The binder covered a mostly helical surface on a bacterial protein of the tautomerase family, where exposed hydrophobic side chains lay between a row of charged residues and a short loop.

Target sequence: MPLYTAITEEGSISEEMKAEIAKEITRIHNGVMKVPENFVRVVFLSYPRGAGYTGGDRASTGALNCILRSGHAVDEKAEMLKQLWAMFQSLTGIANDQLAISLQEIPSSNAMEMGKIMETVGHE

Starting binder, an 86-residue minibinder: ESEEEQFARRYRIFMSALNPEGKKILKEALEKAKKGKLSEKEAKEAYEKIKKTISFPDQGLENFLDEMAKKASKFKNLDEAIKKAQ

Co-folded model of the target and the binder:
Amino acid sequence: MPLYTAITEEGSISEEMKAEIAKEITRIHNGVMKVPENFVRVVFLSYPRGAGYTGGDRASTGALNCILRSGHAVDEKAEMLKQLWAMFQSLTGIANDQLAISLQEIPSSNAMEMGKIMETVGHE
Amino acid sequence: ESEEEQFARRYRIFMSALNPEGKKILKEALEKAKKGKLSEKEAKEAYEKIKKTISFPDQGLENFLDEMAKKASKFKNLDEAIKKAQ
Repeated sequence: MPLYTAITEEGSISEEMKAEIAKEITRIHNGVMKVPENFVRVVFLSYPRGAGYTGGDRASTGALNCILRSGHAVDEKAEMLKQLWAMFQSLTGIANDQLAISLQEIPSSNAMEMGKIMETVGHE
Repeated sequence: ESEEEQFARRYRIFMSALNPEGKKILKEALEKAKKGKLSEKEAKEAYEKIKKTISFPDQGLENFLDEMAKKASKFKNLDEAIKKAQ
């Protein structure tokens, strides 16, 4: 944990750029949340060309979703969202009204890594 | 991180993601832009040249070239910032 899922239209991001974005996500998450880089996981899920919609209209819509353990300060989460937005929008060019970036917090007890249920660290 | 450092990082990322022909075009555009000699029209032409070497449009790159034309000449230490960007 965390797990990032980038959802974009097929063919809108090169494989080389996906690798760079994954490195940037890792750097940002480590820098803000202080989670070791090797715990940051990134997956790209492309949807077929023409299958995206925004506001009921066909669009090259995009999302970057993060599932992470709870316990981070509100202002740390806000800072990370700002950095993720600046990075992801600038590198992909997805229009401001076509992109959503979100954090979904889960209790540490709902996360299993390395075959172990995670114990709480800090203030859950 | 300053605006200059953020620009330098993005330059390195686009360079890393481009094929050799695209890298050459982007580097030449940056050298002109640093001297204030890259017009908005020339930035668009550079994007169109790079676009011909790839199989899909790259909106992020197009936006970046436009920003380069507008801002690169205003950065005081851009060469050093690019060297420091990893």

All structures and binding effects described here were inferred by computation, and none was observed experimentally.

The binder's first helix supplied most of the starting interface. Its Ile13 and Phe14 rested on target Met17 and Leu91, with Ile13 also reaching target Glu20 and Glu24. Binder Ala17 lay against target Glu16 and Met17, binder Ser16 hydrogen-bonded to target Glu20, and binder Arg9 met the like-charged target Arg27. Further along the binder, Phe56 touched target Gly11 and Ser14, and Gln59 touched target Gly93. A script chose replacements in the binder, and each design was made from and compared with the template, meaning the best sequence up to that point.

Carrying Ala17Leu, Phe56Glu and Gln59Lys, design 1 was predicted to attach less firmly than the template. Leu17 kept alanine's partners, but Glu56 had no stable contact, Lys59 only grazed the target, and the Ser16 hydrogen bond disappeared. A new salt bridge from binder Glu1 to target Arg27 and a hydrogen bond from binder Arg10 to target Ser90 evidently did not compensate. The starting template was kept.

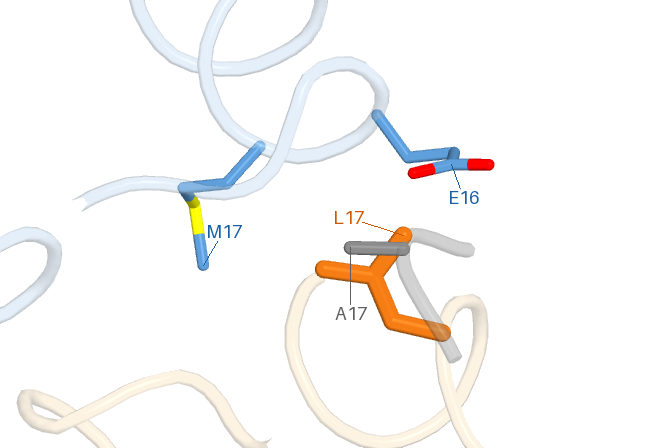
Ala17Leu is shown beside target Glu16 and Met17, with the old side chain gray, the new one orange and target residues blue. Throughout, dashed lines are the polar contacts of just the one model drawn; the discussion ignores those that don't recur across predictions.

Design 2 introduced Gly60Leu, and predicted binding deteriorated sharply. Gly60, in the binder's fourth helix, had lightly brushed the target from Ser90 to Gly93, and with leucine no reliable binding pose emerged. Glycine lets a helix approach another surface closely, so the added side chain probably had no room.

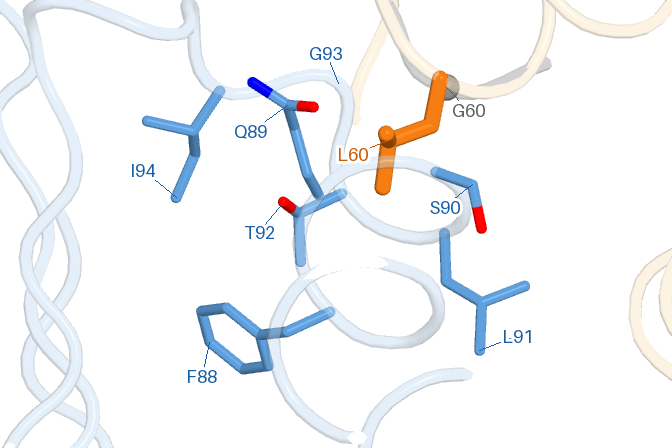
Gly60Leu is overlaid on the template pose near target Ser90 to Gly93.

For design 3, the expectation was that Ala17Leu, Gln59Lys and Asp66Lys weakened binding. Leu17 again lay against target Glu16 and Met17, Lys59 loosened its contact with target Gly93, and binder position 66 had no stable contact with either charge. Binder Arg10 engaged target Ser90 and Leu91 while the Ser16 hydrogen bond was lost. The replacements shared with design 1 were suspects, but neither had been isolated.

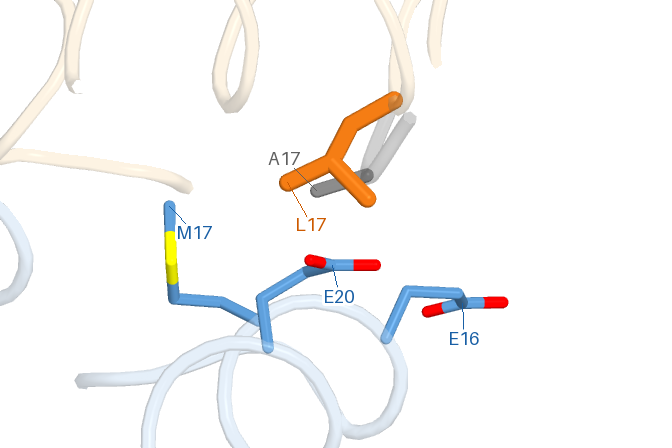
Ala17Leu is shown with target Glu16, Met17 and Glu20.

What Arg9Tyr, Ile13Glu and Phe56Ile did to predicted binding in design 4 was weaken it greatly. The model could not place the binder with confidence. Glu13 would have put a negative charge on a hydrophobic patch next to target Glu20 and Glu24, a plausible cause, although the other replacements also altered contacting residues.

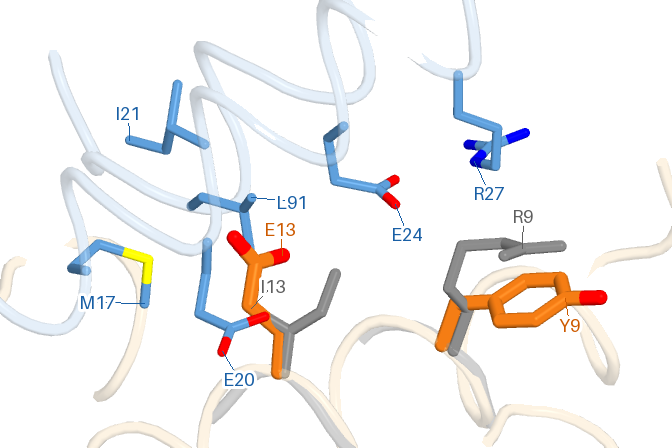
Ile13Glu and Arg9Tyr are overlaid on the template pose near target Met17, Glu20, Glu24, Arg27 and Leu91.

With Arg10Ala, design 5 was expected to attach far less firmly. Arg10, in the binder's first helix, had only skimmed target Ser90 and Leu91, yet its removal left the pose uncertain. So slight a contact did not explain the loss. The long, charged side chain may have sheltered the edge of the hydrophobic patch or supported the binder's own fold.

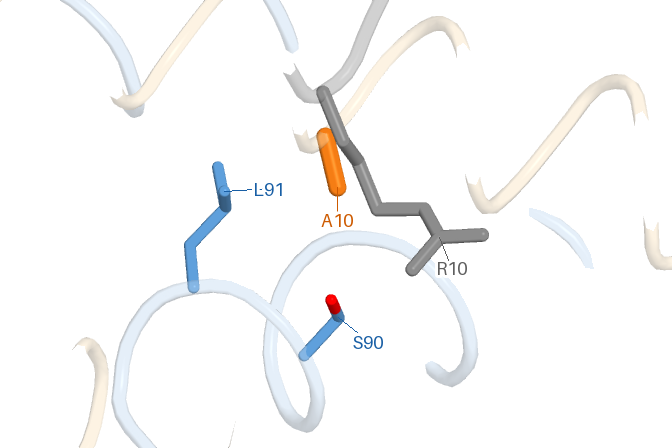
Arg10Ala is shown beside target Ser90 and Leu91.

Design 6 combined Ile13Phe, Phe14Leu and Gly60Ser, and computed binding fell steeply. No dependable pose remained. The residues covering target Met17 and Leu91 stayed hydrophobic but changed shape, which may have spoiled their fit. Even a small serine at binder position 60 could also have crowded the target.

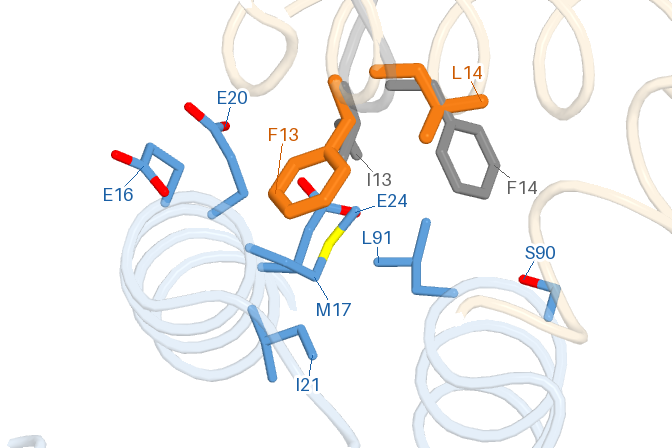
Ile13Phe and Phe14Leu are overlaid on the template pose near target Met17, Glu20, Glu24 and Leu91.

The prediction for design 7 was that Ile13Arg, Phe56Tyr and Gln59Leu weakened binding severely. Arg13 might in principle have paired with target Glu20 or Glu24, but the complex had no well-defined arrangement. Losing isoleucine's compact cover over target Met17 and Leu91 may have outweighed any attraction, though the other replacements could have contributed.

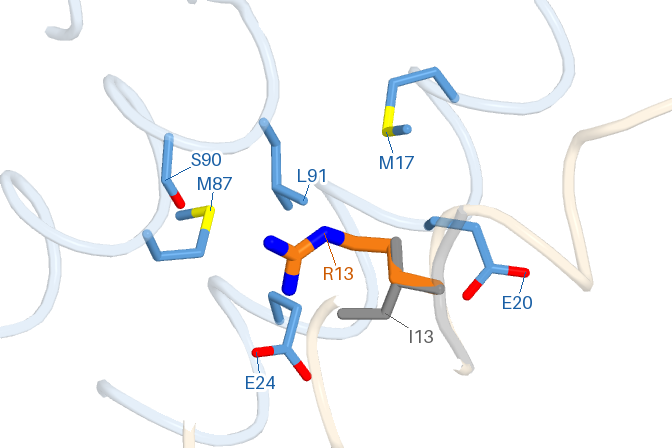
Ile13Arg is overlaid on the template pose near target Met17, Glu20, Glu24 and Leu91.

The effect of Arg9Ile, Ile13Lys and Gly60Phe in design 8 was a large drop in predicted binding. Removing the like-charge pairing with target Arg27 did not secure a pose. The design also put a charge at hydrophobic position 13 and a ring where leucine had already fared poorly, and either could have sufficed.

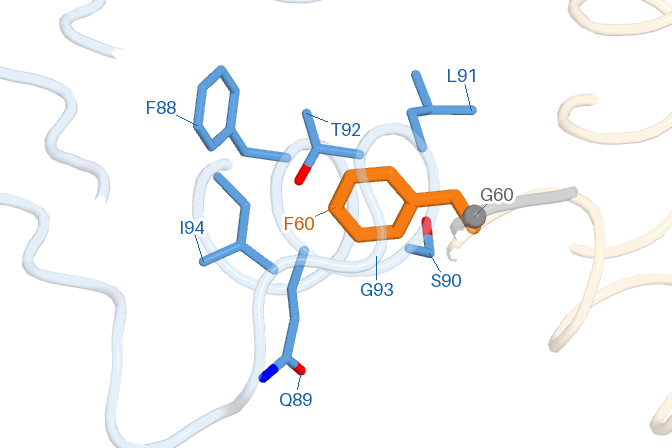
Gly60Phe is overlaid on the template pose near target Ser90 to Gly93.

Carrying Gln59Lys alone, design 9 was predicted to attach about as firmly as the template, which was retained. Lysine lay against target Gly93 as glutamine had, suggesting that either long polar side chain suited this spot. The hydrogen bond from binder Ser16 to target Glu20 vanished without evident cost, so it appeared dispensable.

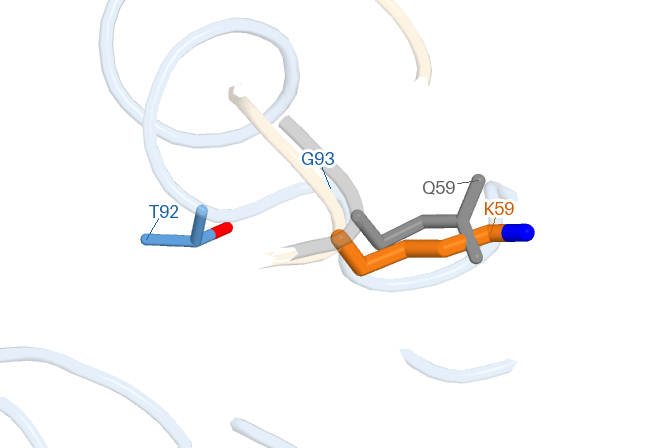
Gln59Lys is shown beside target Thr92 and Gly93.

Design 10 brought together Arg9Phe, Gln59His and Gly60Gln, and modelled binding deteriorated greatly. No credible pose was found in which to judge Phe9 against target Arg27 or His59 against target Gly93. The result matched every other enlargement of binder Gly60, again consistent with a shortage of space.

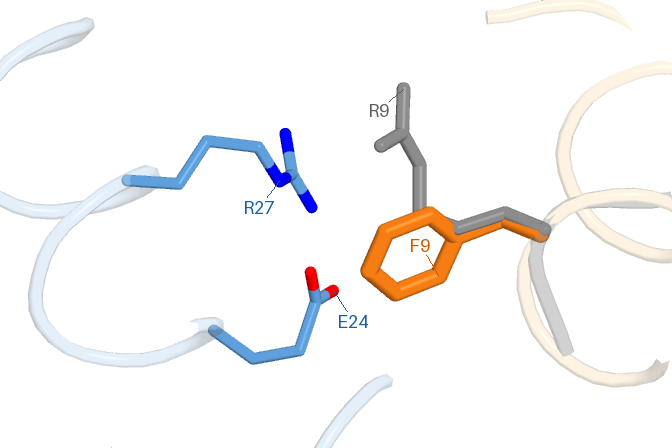
Arg9Phe is overlaid on the template pose near target Glu24 and Arg27.

In design 11, Thr53Ala, Pro57Asp and Asp58Pro were expected to weaken binding drastically. Thr53 had made no lasting contact, while loop residues Pro57 and Asp58 had only brushed target Ser12 and Leu91, respectively. These contacts hardly accounted for the unresolved pose. Because proline restricts the backbone, shifting it by one position may have reshaped the binder loop.

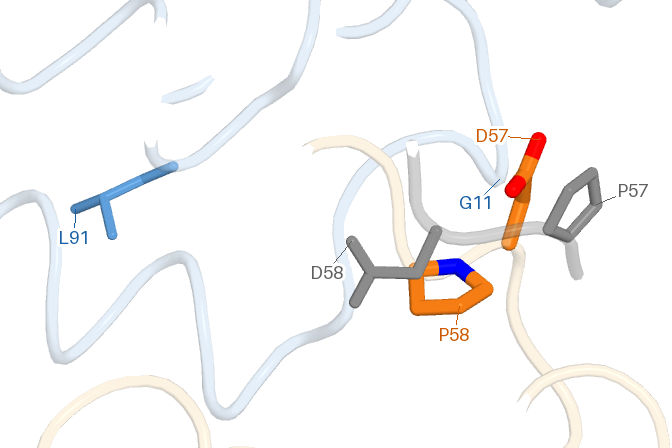
Pro57Asp and Asp58Pro are shown with target Gly11 and Leu91.

What Phe14Val, Phe56His and Asp58Pro did in design 12 was reduce predicted binding greatly. The binder again lacked a trustworthy placement. Valine would have covered less of target Met17 and Leu91 than phenylalanine, and consecutive prolines would have stiffened the loop, but these effects could not be separated.

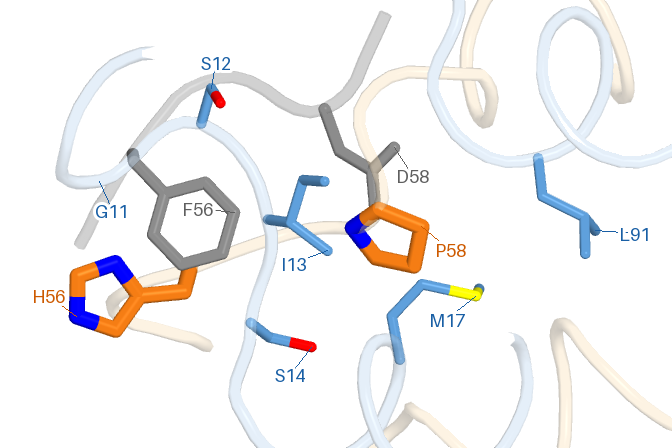
Phe56His and Asp58Pro are overlaid on the template pose near target Gly11 to Ser14, Met17 and Leu91.

With Ala17Leu alone, design 13 was computed to attach less firmly. Leucine reached no partners beyond alanine's, target Glu16 and Met17. As in designs 1 and 3, binder Arg10 gained a hydrogen bond to target Ser90 and binder Ser16 lost its own. This recurring shift suggested that the larger side chain nudged the first helix out of its preferred seat, and it could account for both earlier losses.

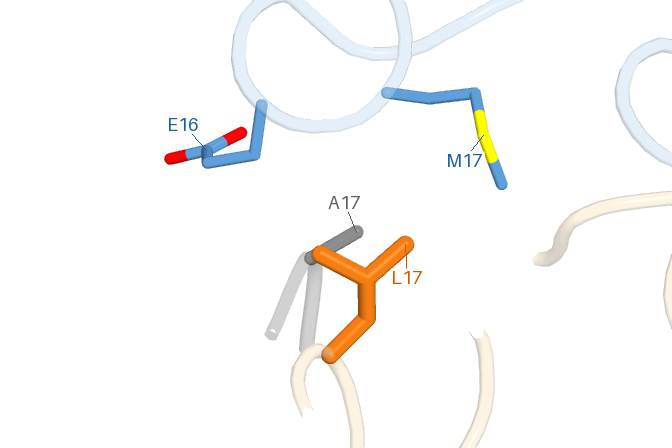
Ala17Leu is shown against target Glu16 and Met17.

Design 14 contained Ile13Leu, Ser16Tyr and Gln59Met, and predicted binding worsened sharply. The pose became uncertain even though leucine and isoleucine are equal in size. Their different branching may have mattered over target Met17 and Leu91, or a bulky Tyr16 may have crowded target Glu20. A contribution from Met59 could not be excluded.

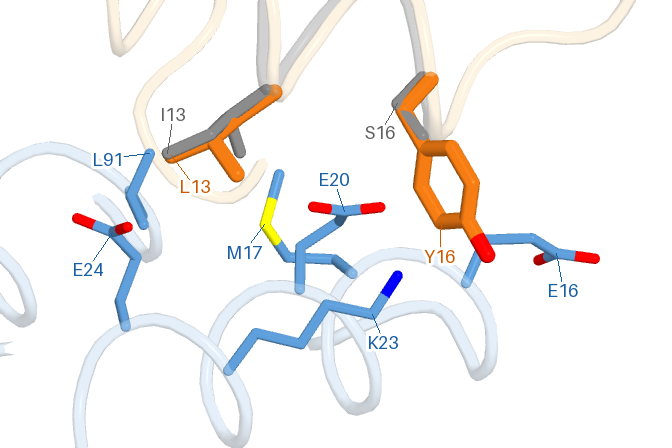
Ile13Leu and Ser16Tyr are overlaid on the template pose near target Met17, Glu20, Glu24 and Leu91.

For design 15, the prediction was that Phe56Glu, Gln59Lys and Ser73Pro strengthened binding. Glu56 still touched target Gly11 but gave up target Ser14 and lay near the like-charged target Glu15. Binder Asp58 now hydrogen-bonded to target Ser14, including its backbone, and rested on target Met17, while the Ser16 hydrogen bond was lost. Lys59 stayed on target Gly93, and Pro73 made no stable contact. A better-seated loop probably explained the gain, though no single replacement could be credited. This design became the template.

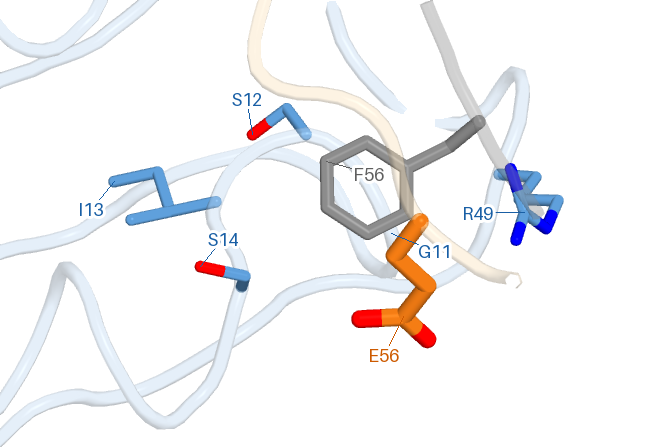
Phe56Glu is shown with target Gly11 to Ser14 and Arg49.

The effect of Ile13Trp, Ser16His and Ala17Leu in design 16 was to weaken predicted binding severely. All three enlarged side chains on the helix face that met target Met17 and Glu20, and no convincing pose survived. Leu17 had already been unfavorable, and a tryptophan at position 13 probably added to the crowding.

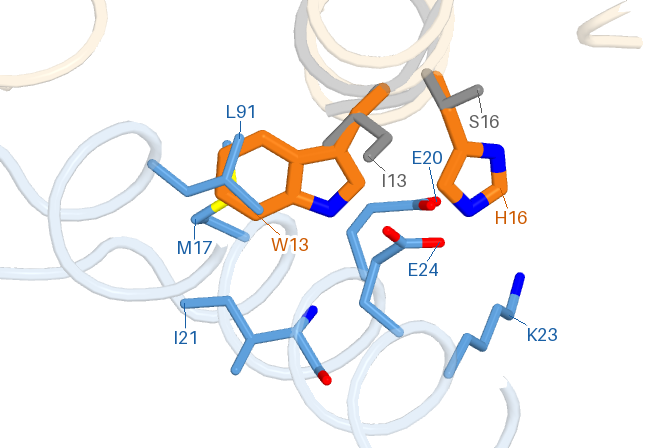
Ile13Trp and Ser16His are overlaid on the template pose near target Met17, Glu20, Glu24 and Leu91.

Carrying Ser16Lys, Ile54Asn and Asp58Gly, design 17 was predicted to attach far more firmly. Lys16 lay against target Glu20 as serine had, adding a complementary charge although no salt bridge was identified. Position 54 remained without a stable contact. Gly58 surrendered aspartate's contacts and only grazed target Ser12, but binder Glu56 formed a backbone-to-backbone hydrogen bond with target Ser14 and escaped target Glu15. Glycine's flexibility may have allowed this adjustment, although the credit belonged to the set. All three were carried into the new template.

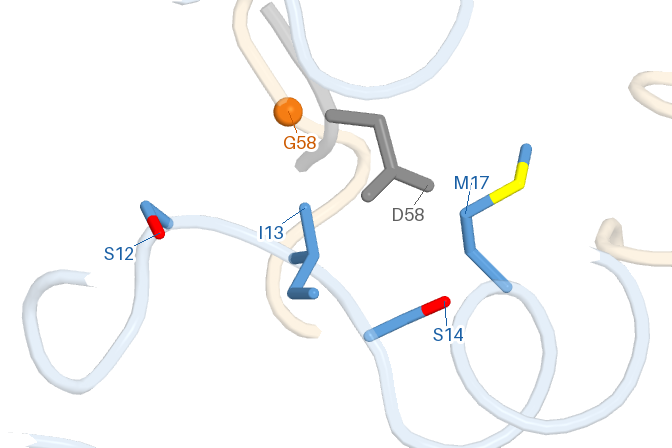
Asp58Gly is shown with target Ser12, Ile13, Ser14 and Met17.

Design 18 introduced Arg9Gln, Arg10Ser and Lys16Tyr, and computed binding deteriorated steeply. The binder could no longer be positioned reliably. It had lost three positive charges near a partly acidic surface, including the lysine beside target Glu20. Given the result with Arg10Ala, shortening Arg10 might have been enough.

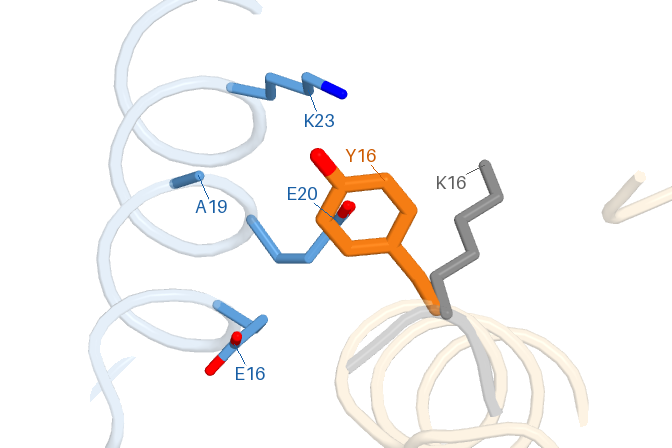
Lys16Tyr is overlaid on the template pose near target Glu16, Ala19, Glu20 and Lys23.

In design 19, Glu56Asp was expected to strengthen binding. The shorter side chain kept its charge, left target Gly11 and only skimmed target Ser14. The backbone hydrogen bond to target Ser14 passed to binder Pro57, which also settled on target Met17. The benefit therefore seemed to come from repositioning the loop more than from any contact of the aspartate. The replacement was kept.

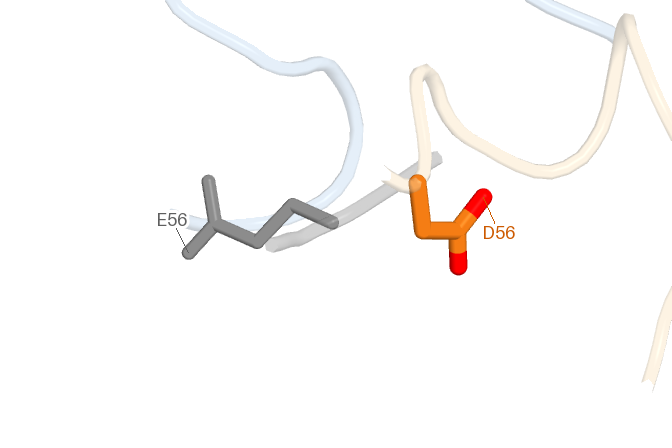
Glu56Asp is shown with the old binder overlaid on the new pose and no target residue near enough to draw.

Design 19 was the best overall, with a confidently modelled interface and predicted binding far stronger than at the start. It carried Ser16Lys, Ile54Asn, Phe56Asp, Asp58Gly, Gln59Lys and Ser73Pro.

Final binder: ESEEEQFARRYRIFMKALNPEGKKILKEALEKAKKGKLSEKEAKEAYEKIKKTNSDPGKGLENFLDEMAKKAPKFKNLDEAIKKAQ

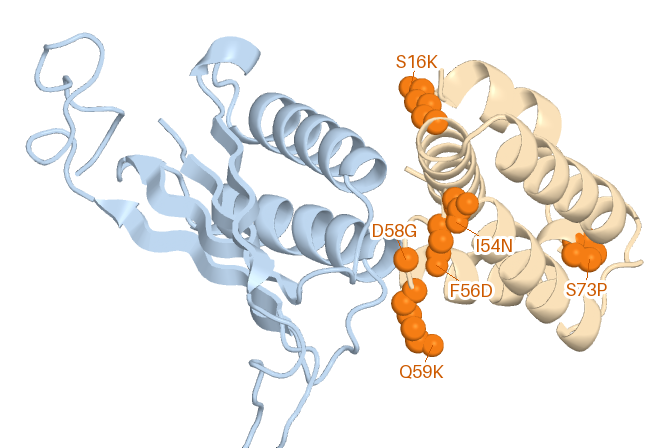
The final complex is shown with the target pale blue, the binder pale orange and side chains differing from the start as orange spheres.

The predictions favored a closely fitted hydrophobic cover over target Met17 and Leu91, supplied by binder Ile13 and Phe14. Every design that altered either fared much worse, though always with other replacements present. They also favored a small Ala17 against target Glu16 and Met17, Gly60 with no added bulk, and a long Arg10 despite its slight contact. Lysine at position 16 suited target Glu20 within a favorable combination, and position 59 accepted glutamine or lysine. Binder Arg9 remained against target Arg27, but its replacement was never tested alone.

In the binder loop, the favored arrangement was a short, acidic Asp56, a flexible Gly58 and a Pro57 that rested on target Met17 and bonded through its backbone to target Ser14. The clearest changes to avoid were enlarging positions 17 or 60 and truncating Arg10. Charged or bulky residues at position 13, rings at position 16 and proline at position 58 were also disfavored, on the weaker evidence of combined replacements.